A phenylalanine, set on one strand of a β-sheet, is the landmark of this binding site. It belongs to a restriction endonuclease domain-containing protein from Gammaproteobacteria, and the sequence used here may be a single domain of that protein. Nothing has been assayed: the structures and all effects on binding are a model's predictions.

Target sequence: MEIDYLVHVVNIPADLMEASKNTNSDLYRTYEIYQLLVKSRLLWKVWYIDEYARVWLEVNLVNEQGESEFHTIALDEGTYLKVRDEPYKVLNELT

Starting binder: SYNLSPEEQIEMLQKQLALYEKNMEVVRKQPPGKAYPYQVISPEDVPKKTRDIPRKLSREEQLERLQQKYQVYRAYLDELMRILQQ

Modelled complex:
Amino acid sequence: MEIDYLVHVVNIPADLMEASKNTNSDLYRTYEIYQLLVKSRLLWKVWYIDEYARVWLEVNLVNEQGESEFHTIALDEGTYLKVRDEPYKVLNELT
Amino acid sequence: SYNLSPEEQIEMLQKQLALYEKNMEVVRKQPPGKAYPYQVISPEDVPKKTRDIPRKLSREEQLERLQQKYQVYRAYLDELMRILQQ
Repeated sequence: MEIDYLVHVVNIPADLMEASKNTNSDLYRTYEIYQLLVKSRLLWKVWYIDEYARVWLEVNLVNEQGESEFHTIALDEGTYLKVRDEPYKVLNELT
Repeated sequence: SYNLSPEEQIEMLQKQLALYEKNMEVVRKQPPGKAYPYQVISPEDVPKKTRDIPRKLSREEQLERLQQKYQVYRAYLDELMRILQQ
């Protein structure tokens, strides 16, 4: 997996599912963002891959107060799938 | 590991572009005088166990990011539609 690949998030990690049982969990907001990724069924470009090979997305949303929020979120292995076999790139018109 | 049909991808991309348009409209209509605290966080500096970093971006930064995202997904949608034509 590399930067600029498109991914589709299909599952929520088990530890976030466990965190969802308690709205006071330190992971509850992270669960909500992950749930939105799965439920929205959107395509996301890999924004960054860190030194631990974690895939990061930059996620934008409009919250319940009508405000725009941006998050960077790391994806767990096995919770996302590649949409195509090559990265998306803005190509210059070169032959 | 390609698991979505081109038709499904087009539908999802159209929804994504609509969401970016809505999000840009929300940002443009924010009341004057609202300021977000400056925040500089590099992904390379993130502690190993951190999974989610809320980003505080200025209005201009938000619009710039949303326009860039829109252009990326628009280009991909156009590519898919071109591939599917007879």

The binder, an 86-residue miniprotein, meets the target with two helices and a connecting segment that includes a short strand. Each round mutates the template, meaning the best binder so far, and is judged against it.

## Round 1: N3R, Q16R, N23L, E79Q

In the binder's first helix, Gln16 hydrogen-bonds to the backbone of target Leu43, and Asn23 to target Ser68. Asn3 and Glu79 only graze the target. Together, the four mutations probably impair binding.

Arg16 keeps the backbone bond and reaches target Trp44, but Leu23 cannot hydrogen-bond through its side chain, and binder Tyr73 loses hold of target Leu43. Either loss could contribute.

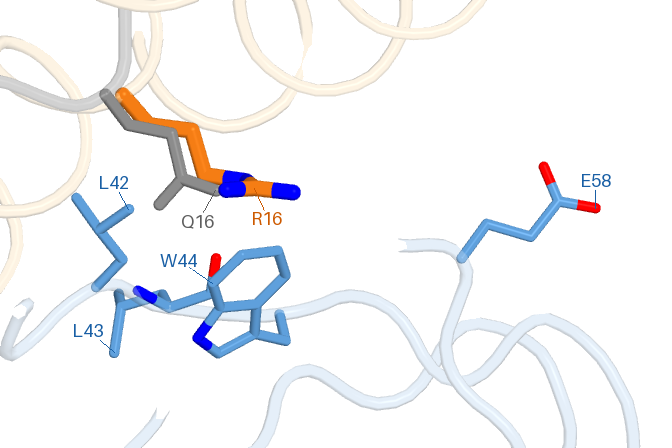
Q16R beside target Leu42, Leu43, Trp44 and Glu58, with the old side chain gray, the new one orange and the target's residues blue. The close-ups each come from a single predicted structure, whose polar contacts are dashed; the text follows the consensus of the predictions, so the two can differ.

## Round 2: R55M

Binder Arg55, just past the strand, forms a salt bridge with target Glu58 and lies against target Phe70, His71 and Thr72. If R55M is made, binding is likely to be comparable, so the template stays.

Methionine preserves the packing and the backbone bond to target Phe70. The charge seems dispensable, perhaps because binder Arg65 and Lys69 also pair with target Glu58.

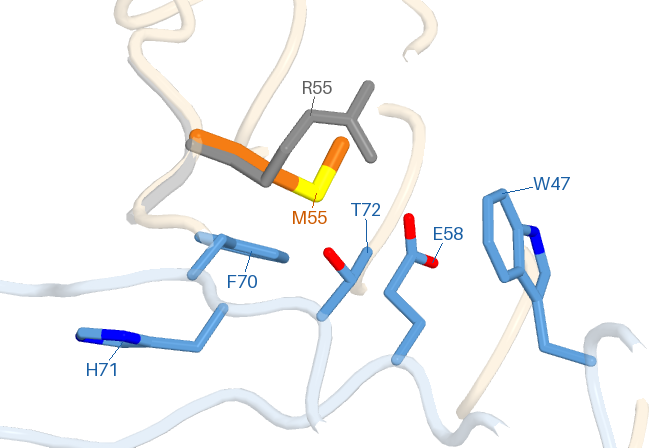
R55M among target Glu58, Phe70, His71 and Thr72.

## Round 3: L13A, Y73H

Binder Leu13 and Tyr73, on different helices, both touch target Leu43, and the tyrosine bonds to the target backbone there and at Lys45. The two mutations yield a binder predicted to be tighter, which becomes the template.

His73 retains the bond to target Leu43, while Ala13 scarcely reaches it. Binder Tyr76 now rests on that leucine, and binder Glu8 pairs with target Arg41. Smaller side chains may let the helices settle, though neither mutation is tested alone.

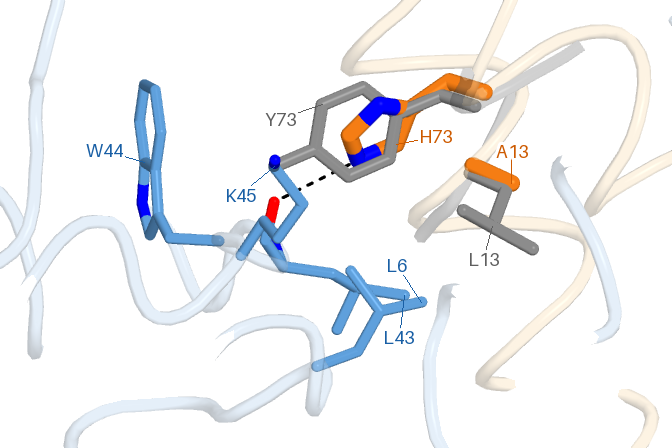
Y73H and L13A near target Leu6, Leu43, Trp44 and Lys45.

## Round 4: V26L, P54K

Binder Val26, on the first helix, contacts target Val62 and Glu67, while Pro54, in the strand, lies on target His71. In silico, the double mutant's affinity declines.

Lys54 gains a salt bridge to target Glu69, but Leu26 no longer touches target Glu67, and neighboring packing thins. The new charge pair apparently fails to make up for the poorer fit.

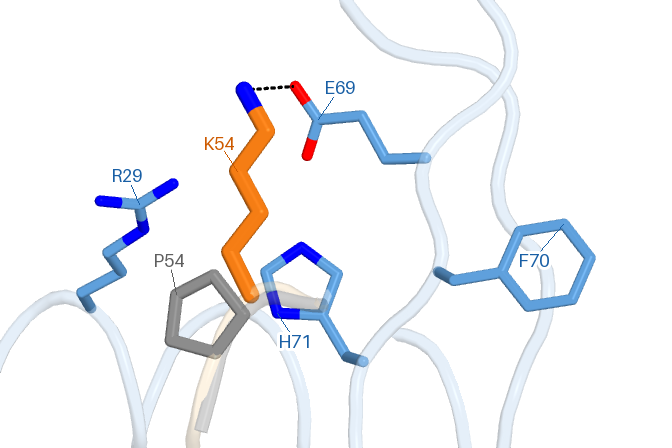
P54K near target Glu69, Phe70 and His71.

## Round 5: E8A, R51P, D52N, L57S

Binder Glu8 pairs with target Arg41, and Arg51 with target Asp15 and Asp76. Binder Asp52 bonds to target His71, and Leu57 covers target Phe70. In the modelled complex, this combination reduces affinity.

All four positions largely disengage. Proline has neither a charge nor a backbone NH, which may explain why position 51 loses both its salt bridges and its backbone bond to target Ala74.

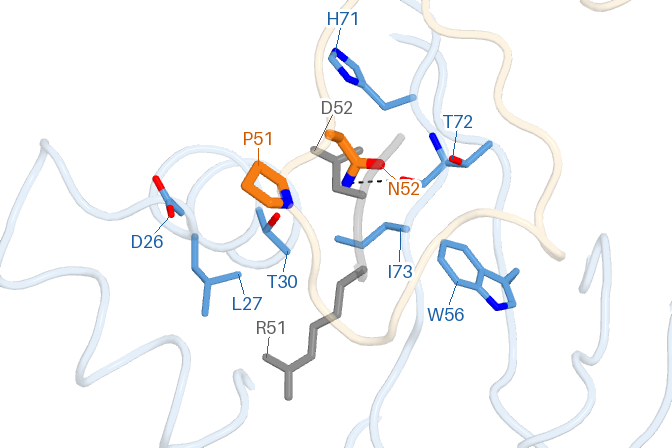
D52N and R51P near target Leu27, Thr30, His71, Thr72 and Ile73.

## Round 6: R65H

Arg65, on the binder's second helix, lies against target Phe70 and forms a salt bridge with target Glu58. The binder with R65H should bind less avidly than the template.

Histidine keeps the ring contact but loses the glutamate, presumably because it is shorter and mostly uncharged. Unlike the arginine at binder position 55, this one appears to matter.

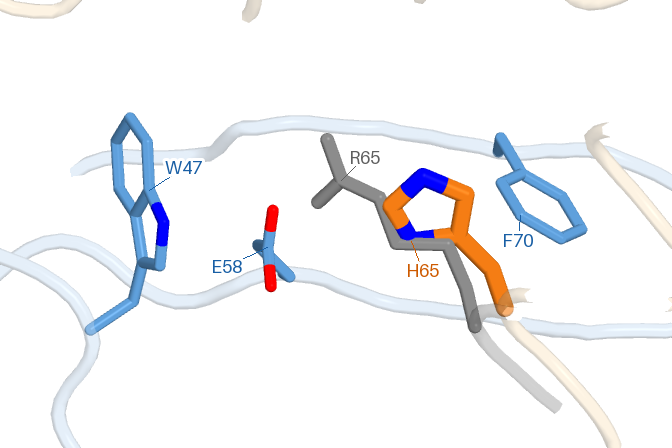
R65H beside target Trp47, Glu58 and Phe70.

## Round 7: I53G, L57K

Binder Ile53 touches target Trp56 and pairs its backbone with target Thr72, while Leu57 rests on target Phe70. These mutations probably weaken binding.

Gly53 keeps the backbone pairing but loses the tryptophan, and Lys57 still reaches the phenylalanine. Glycine's flexibility may loosen the strand, although the lysine could share the cost.

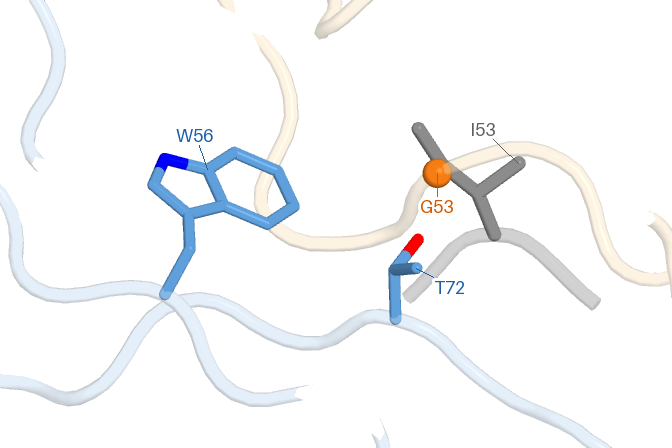
I53G next to target Trp56 and Thr72.

## Round 8: N3D, I53K

Binder Asn3 brushes target His8 and Leu81, and Ile53 again starts against target Trp56 and Thr72. With both mutations, binding is likely to be comparable, and the template is unchanged.

Asp3 stays peripheral, while Lys53 makes no lasting contact and the binder's loop loses several others. The contacts do not explain this tolerance, but isoleucine itself appears not to be essential.

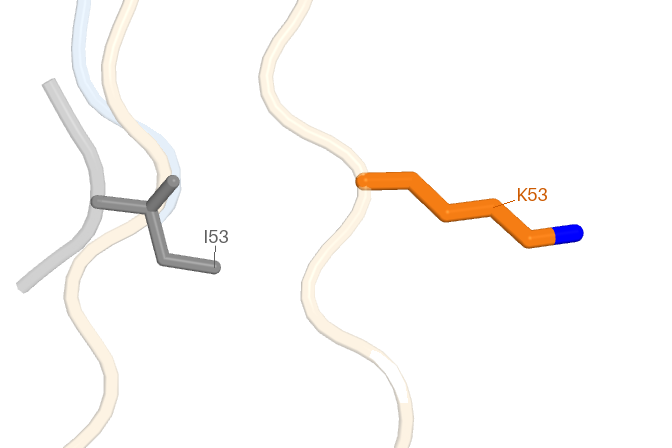
I53K, with the old binder laid onto the new pose and no target residue close enough to be drawn.

## Round 9: L19H, I53F

Leu19, in the binder's first helix, sits on target Trp44, and Ile53 on target Trp56. Applied together, the mutations yield a looser binder in the prediction.

Phe53 keeps its tryptophan contact, but His19 leaves its own and hydrogen-bonds to target Asn60. Binder His73 also loses its bond to target Leu43, so the new polar contacts may come at the expense of helix seating.

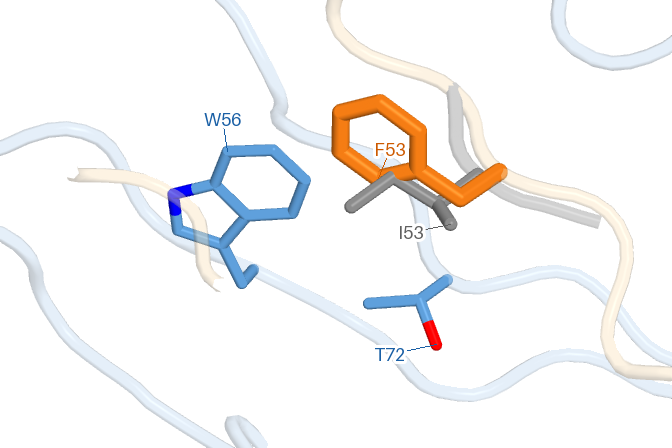
I53F next to target Trp56 and Thr72.

## Round 10: K22R

Lys22, on the binder's first helix, only skims target Val62. In silico, the K22R variant's affinity is on par with the template's, and the mutation is not kept.

Arginine lies more fully against the valine, but exchanging one long cation for another seems to add little.

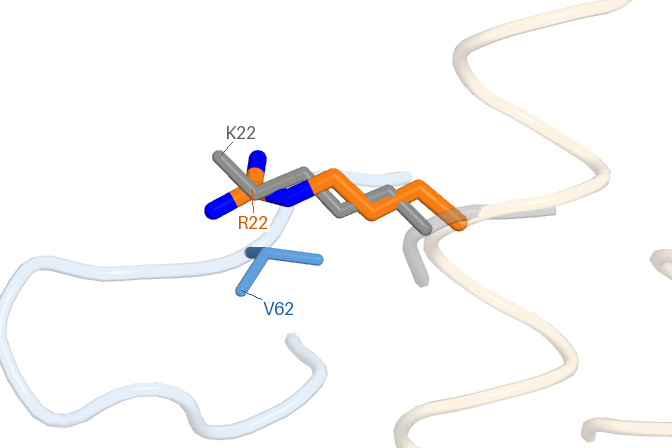
K22R beside target Val62.

## Round 11: R51D, D52H, R55N, E79M

Binder Arg51 pairs with target Asp15 and Asp76, Asp52 contacts target Thr30 and His71, and Arg55 pairs with target Glu58. Binder Glu79 barely reaches target Arg84. This set is predicted to enhance affinity and becomes the template.

His52 fits among target Arg29, Thr30, His71 and Ile73, hydrogen-bonding to the threonine and histidine. Asn55 bonds to target Thr72, Met79 finds a nonpolar partner in target Leu91, and Asp51 switches to target Arg54. The closer fit around the strand is a plausible cause, but no single mutation can be credited.

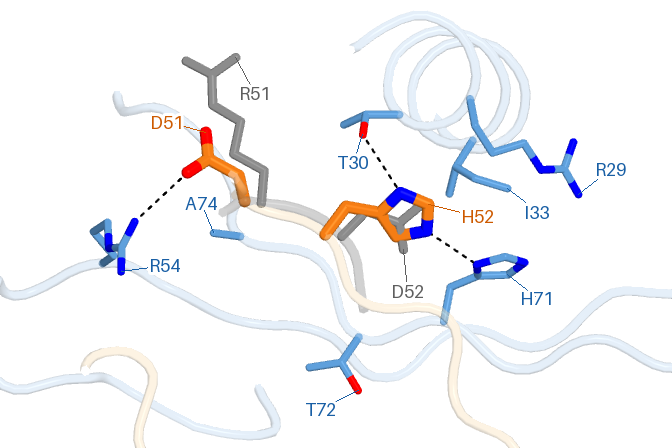
D52H and R51D among target Arg29, Thr30, Arg54, His71 and Ala74.

## Round 12: A13M, Q16M, L57H, L80I

Binder Gln16 bonds to the backbone of target Leu43, and Leu57 covers target Phe70. Ala13 and Leu80 hardly touch the target. With all four mutations, the binder should bind far less avidly.

Both methionines contact target Leu43, but Met16 cannot replace the glutamine's hydrogen bond, and His57 leaves the phenylalanine. Hydrogen bonds to target Ser40, Asn60 and Ser68 also disappear, suggesting that added nonpolar bulk is a poor substitute for them.

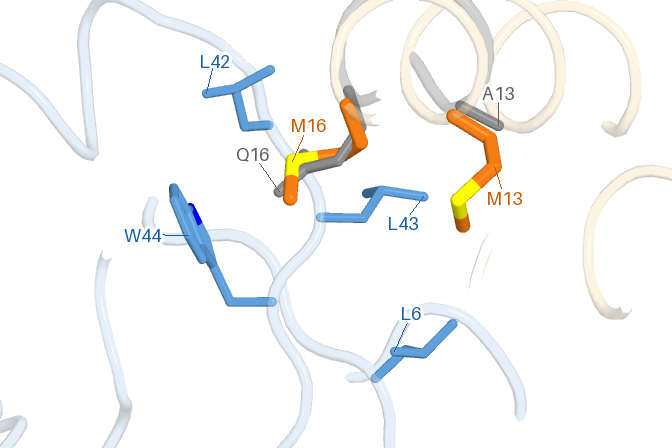
Q16M and A13M near target Leu42, Leu43 and Trp44.

## Round 13: Y20I, K69I

Binder Tyr20 and Lys69 converge on target Asn60 from the two helices, and the lysine engages both the carboxylate and the backbone of target Glu58. The two mutations probably impair binding severely.

Ile20 loses contact, and Ile69 nearly does. Short, branched hydrocarbons seem to lack the reach and polarity this patch requires.

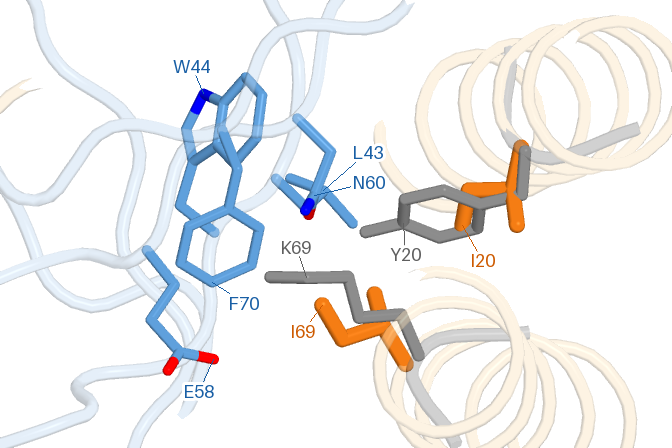
K69I and Y20I near target Glu58, Asn60 and Phe70.

## Round 14: I83K

Ile83, near the end of the binder's second helix, grazes target Arg84. If I83K is made, binding is likely to be poorer.

The lysine brings a positive charge close to that arginine. Repulsion is the probable cause, showing how even a marginal position can carry a penalty.

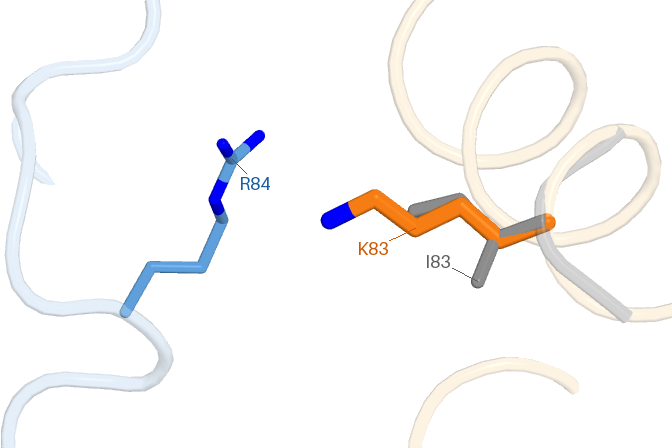
I83K beside target Arg84.

## Round 15: Q16M, N23K, I41L, Y76L

Binder Gln16 bonds to target Leu43, and Asn23 to target Asn60 and Ser68. Binder Tyr76 spans target Leu6, Leu43, Arg84 and Leu91, while Ile41 has no regular partner. The combination yields a much looser binder in the model.

Met16 loses its hydrogen bond, Lys23 gives up the serine, and Leu76 touches only target Tyr88. Leu41 remains uninvolved. Both helices lose anchors at once, which may account for the size of the drop.

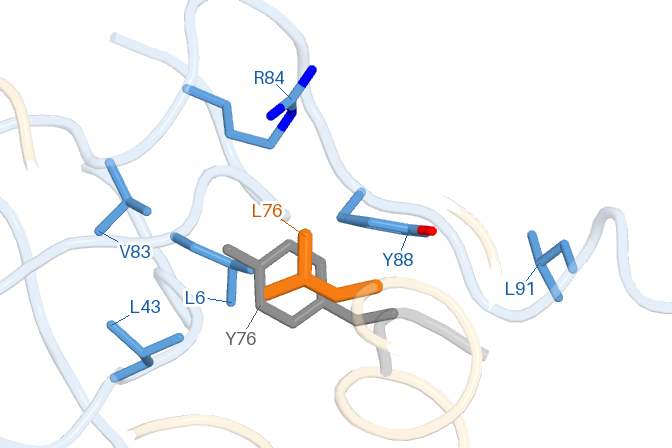
Y76L near target Leu6, Leu43, Arg84, Tyr88 and Leu91.

## Round 16: D51R

Binder Asp51, just before the strand, forms a salt bridge with target Arg54. In silico, D51R improves affinity over the template and is kept.

The restored arginine again pairs with target Asp15 and Asp76 and also lies on target Leu16, while binder Lys48 regains its backbone bond to target Arg54. A long cation seems to suit this acidic spot, so round 11 probably gained despite R51D.

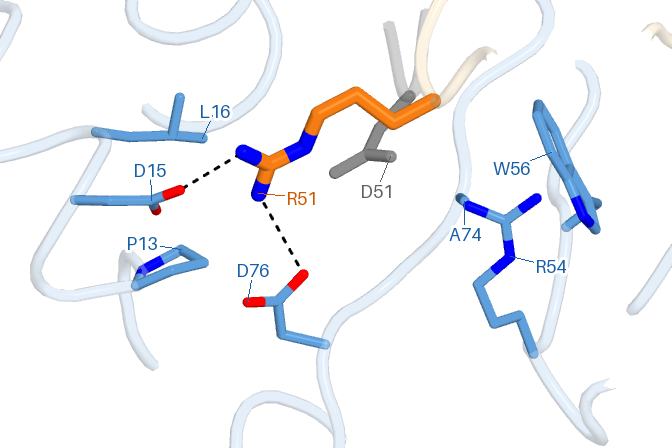
D51R among target Asp15, Leu16, Arg54, Ala74 and Asp76.

## The resulting binder

The best design is that of round 16, carrying L13A, D52H, R55N, Y73H and E79M. It is predicted to bind far better than the starting binder, with a confidently modelled interface.

Final binder: SYNLSPEEQIEMAQKQLALYEKNMEVVRKQPPGKAYPYQVISPEDVPKKTRHIPNKLSREEQLERLQQKYQVHRAYLDMLMRILQQ

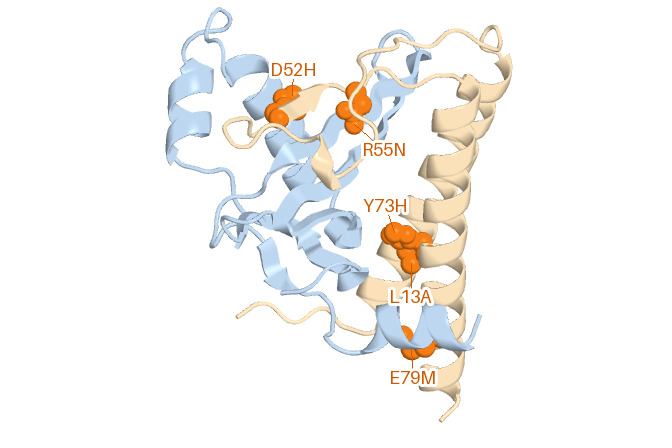
The final complex, with the target pale blue, the binder pale orange and the side chains that differ from the start as orange spheres.

## What the target wants

The predictions favor a short binder strand paired along the backbone of target Phe70, Thr72 and Ala74, flanked by well-placed positive charges. Single mutations give the clearest evidence: arginine at binder position 51 for target Asp15 and Asp76, and at position 65 for target Glu58.

Grouped mutations suggest the rest. On the binder's helices, the predictions favor Lys69 and Tyr20 over the target's Glu58 and Asn60 patch, hydrogen-bonding amides at 16 and 23, and a broad aromatic ring at 76. Nonpolar Leu19 and Leu57 suit target Trp44 and Phe70. Small Ala13 with His73, and His52 with Asn55 and Met79, are supported only as sets. Binder positions 22 and 55 allow some variation.

The predictions disfavor a positive charge at binder position 83, beside target Arg84, and designs with proline at 51 or glycine at 53. They also disfavor replacing the helices' polar anchors with nonpolar side chains, even where new packing results.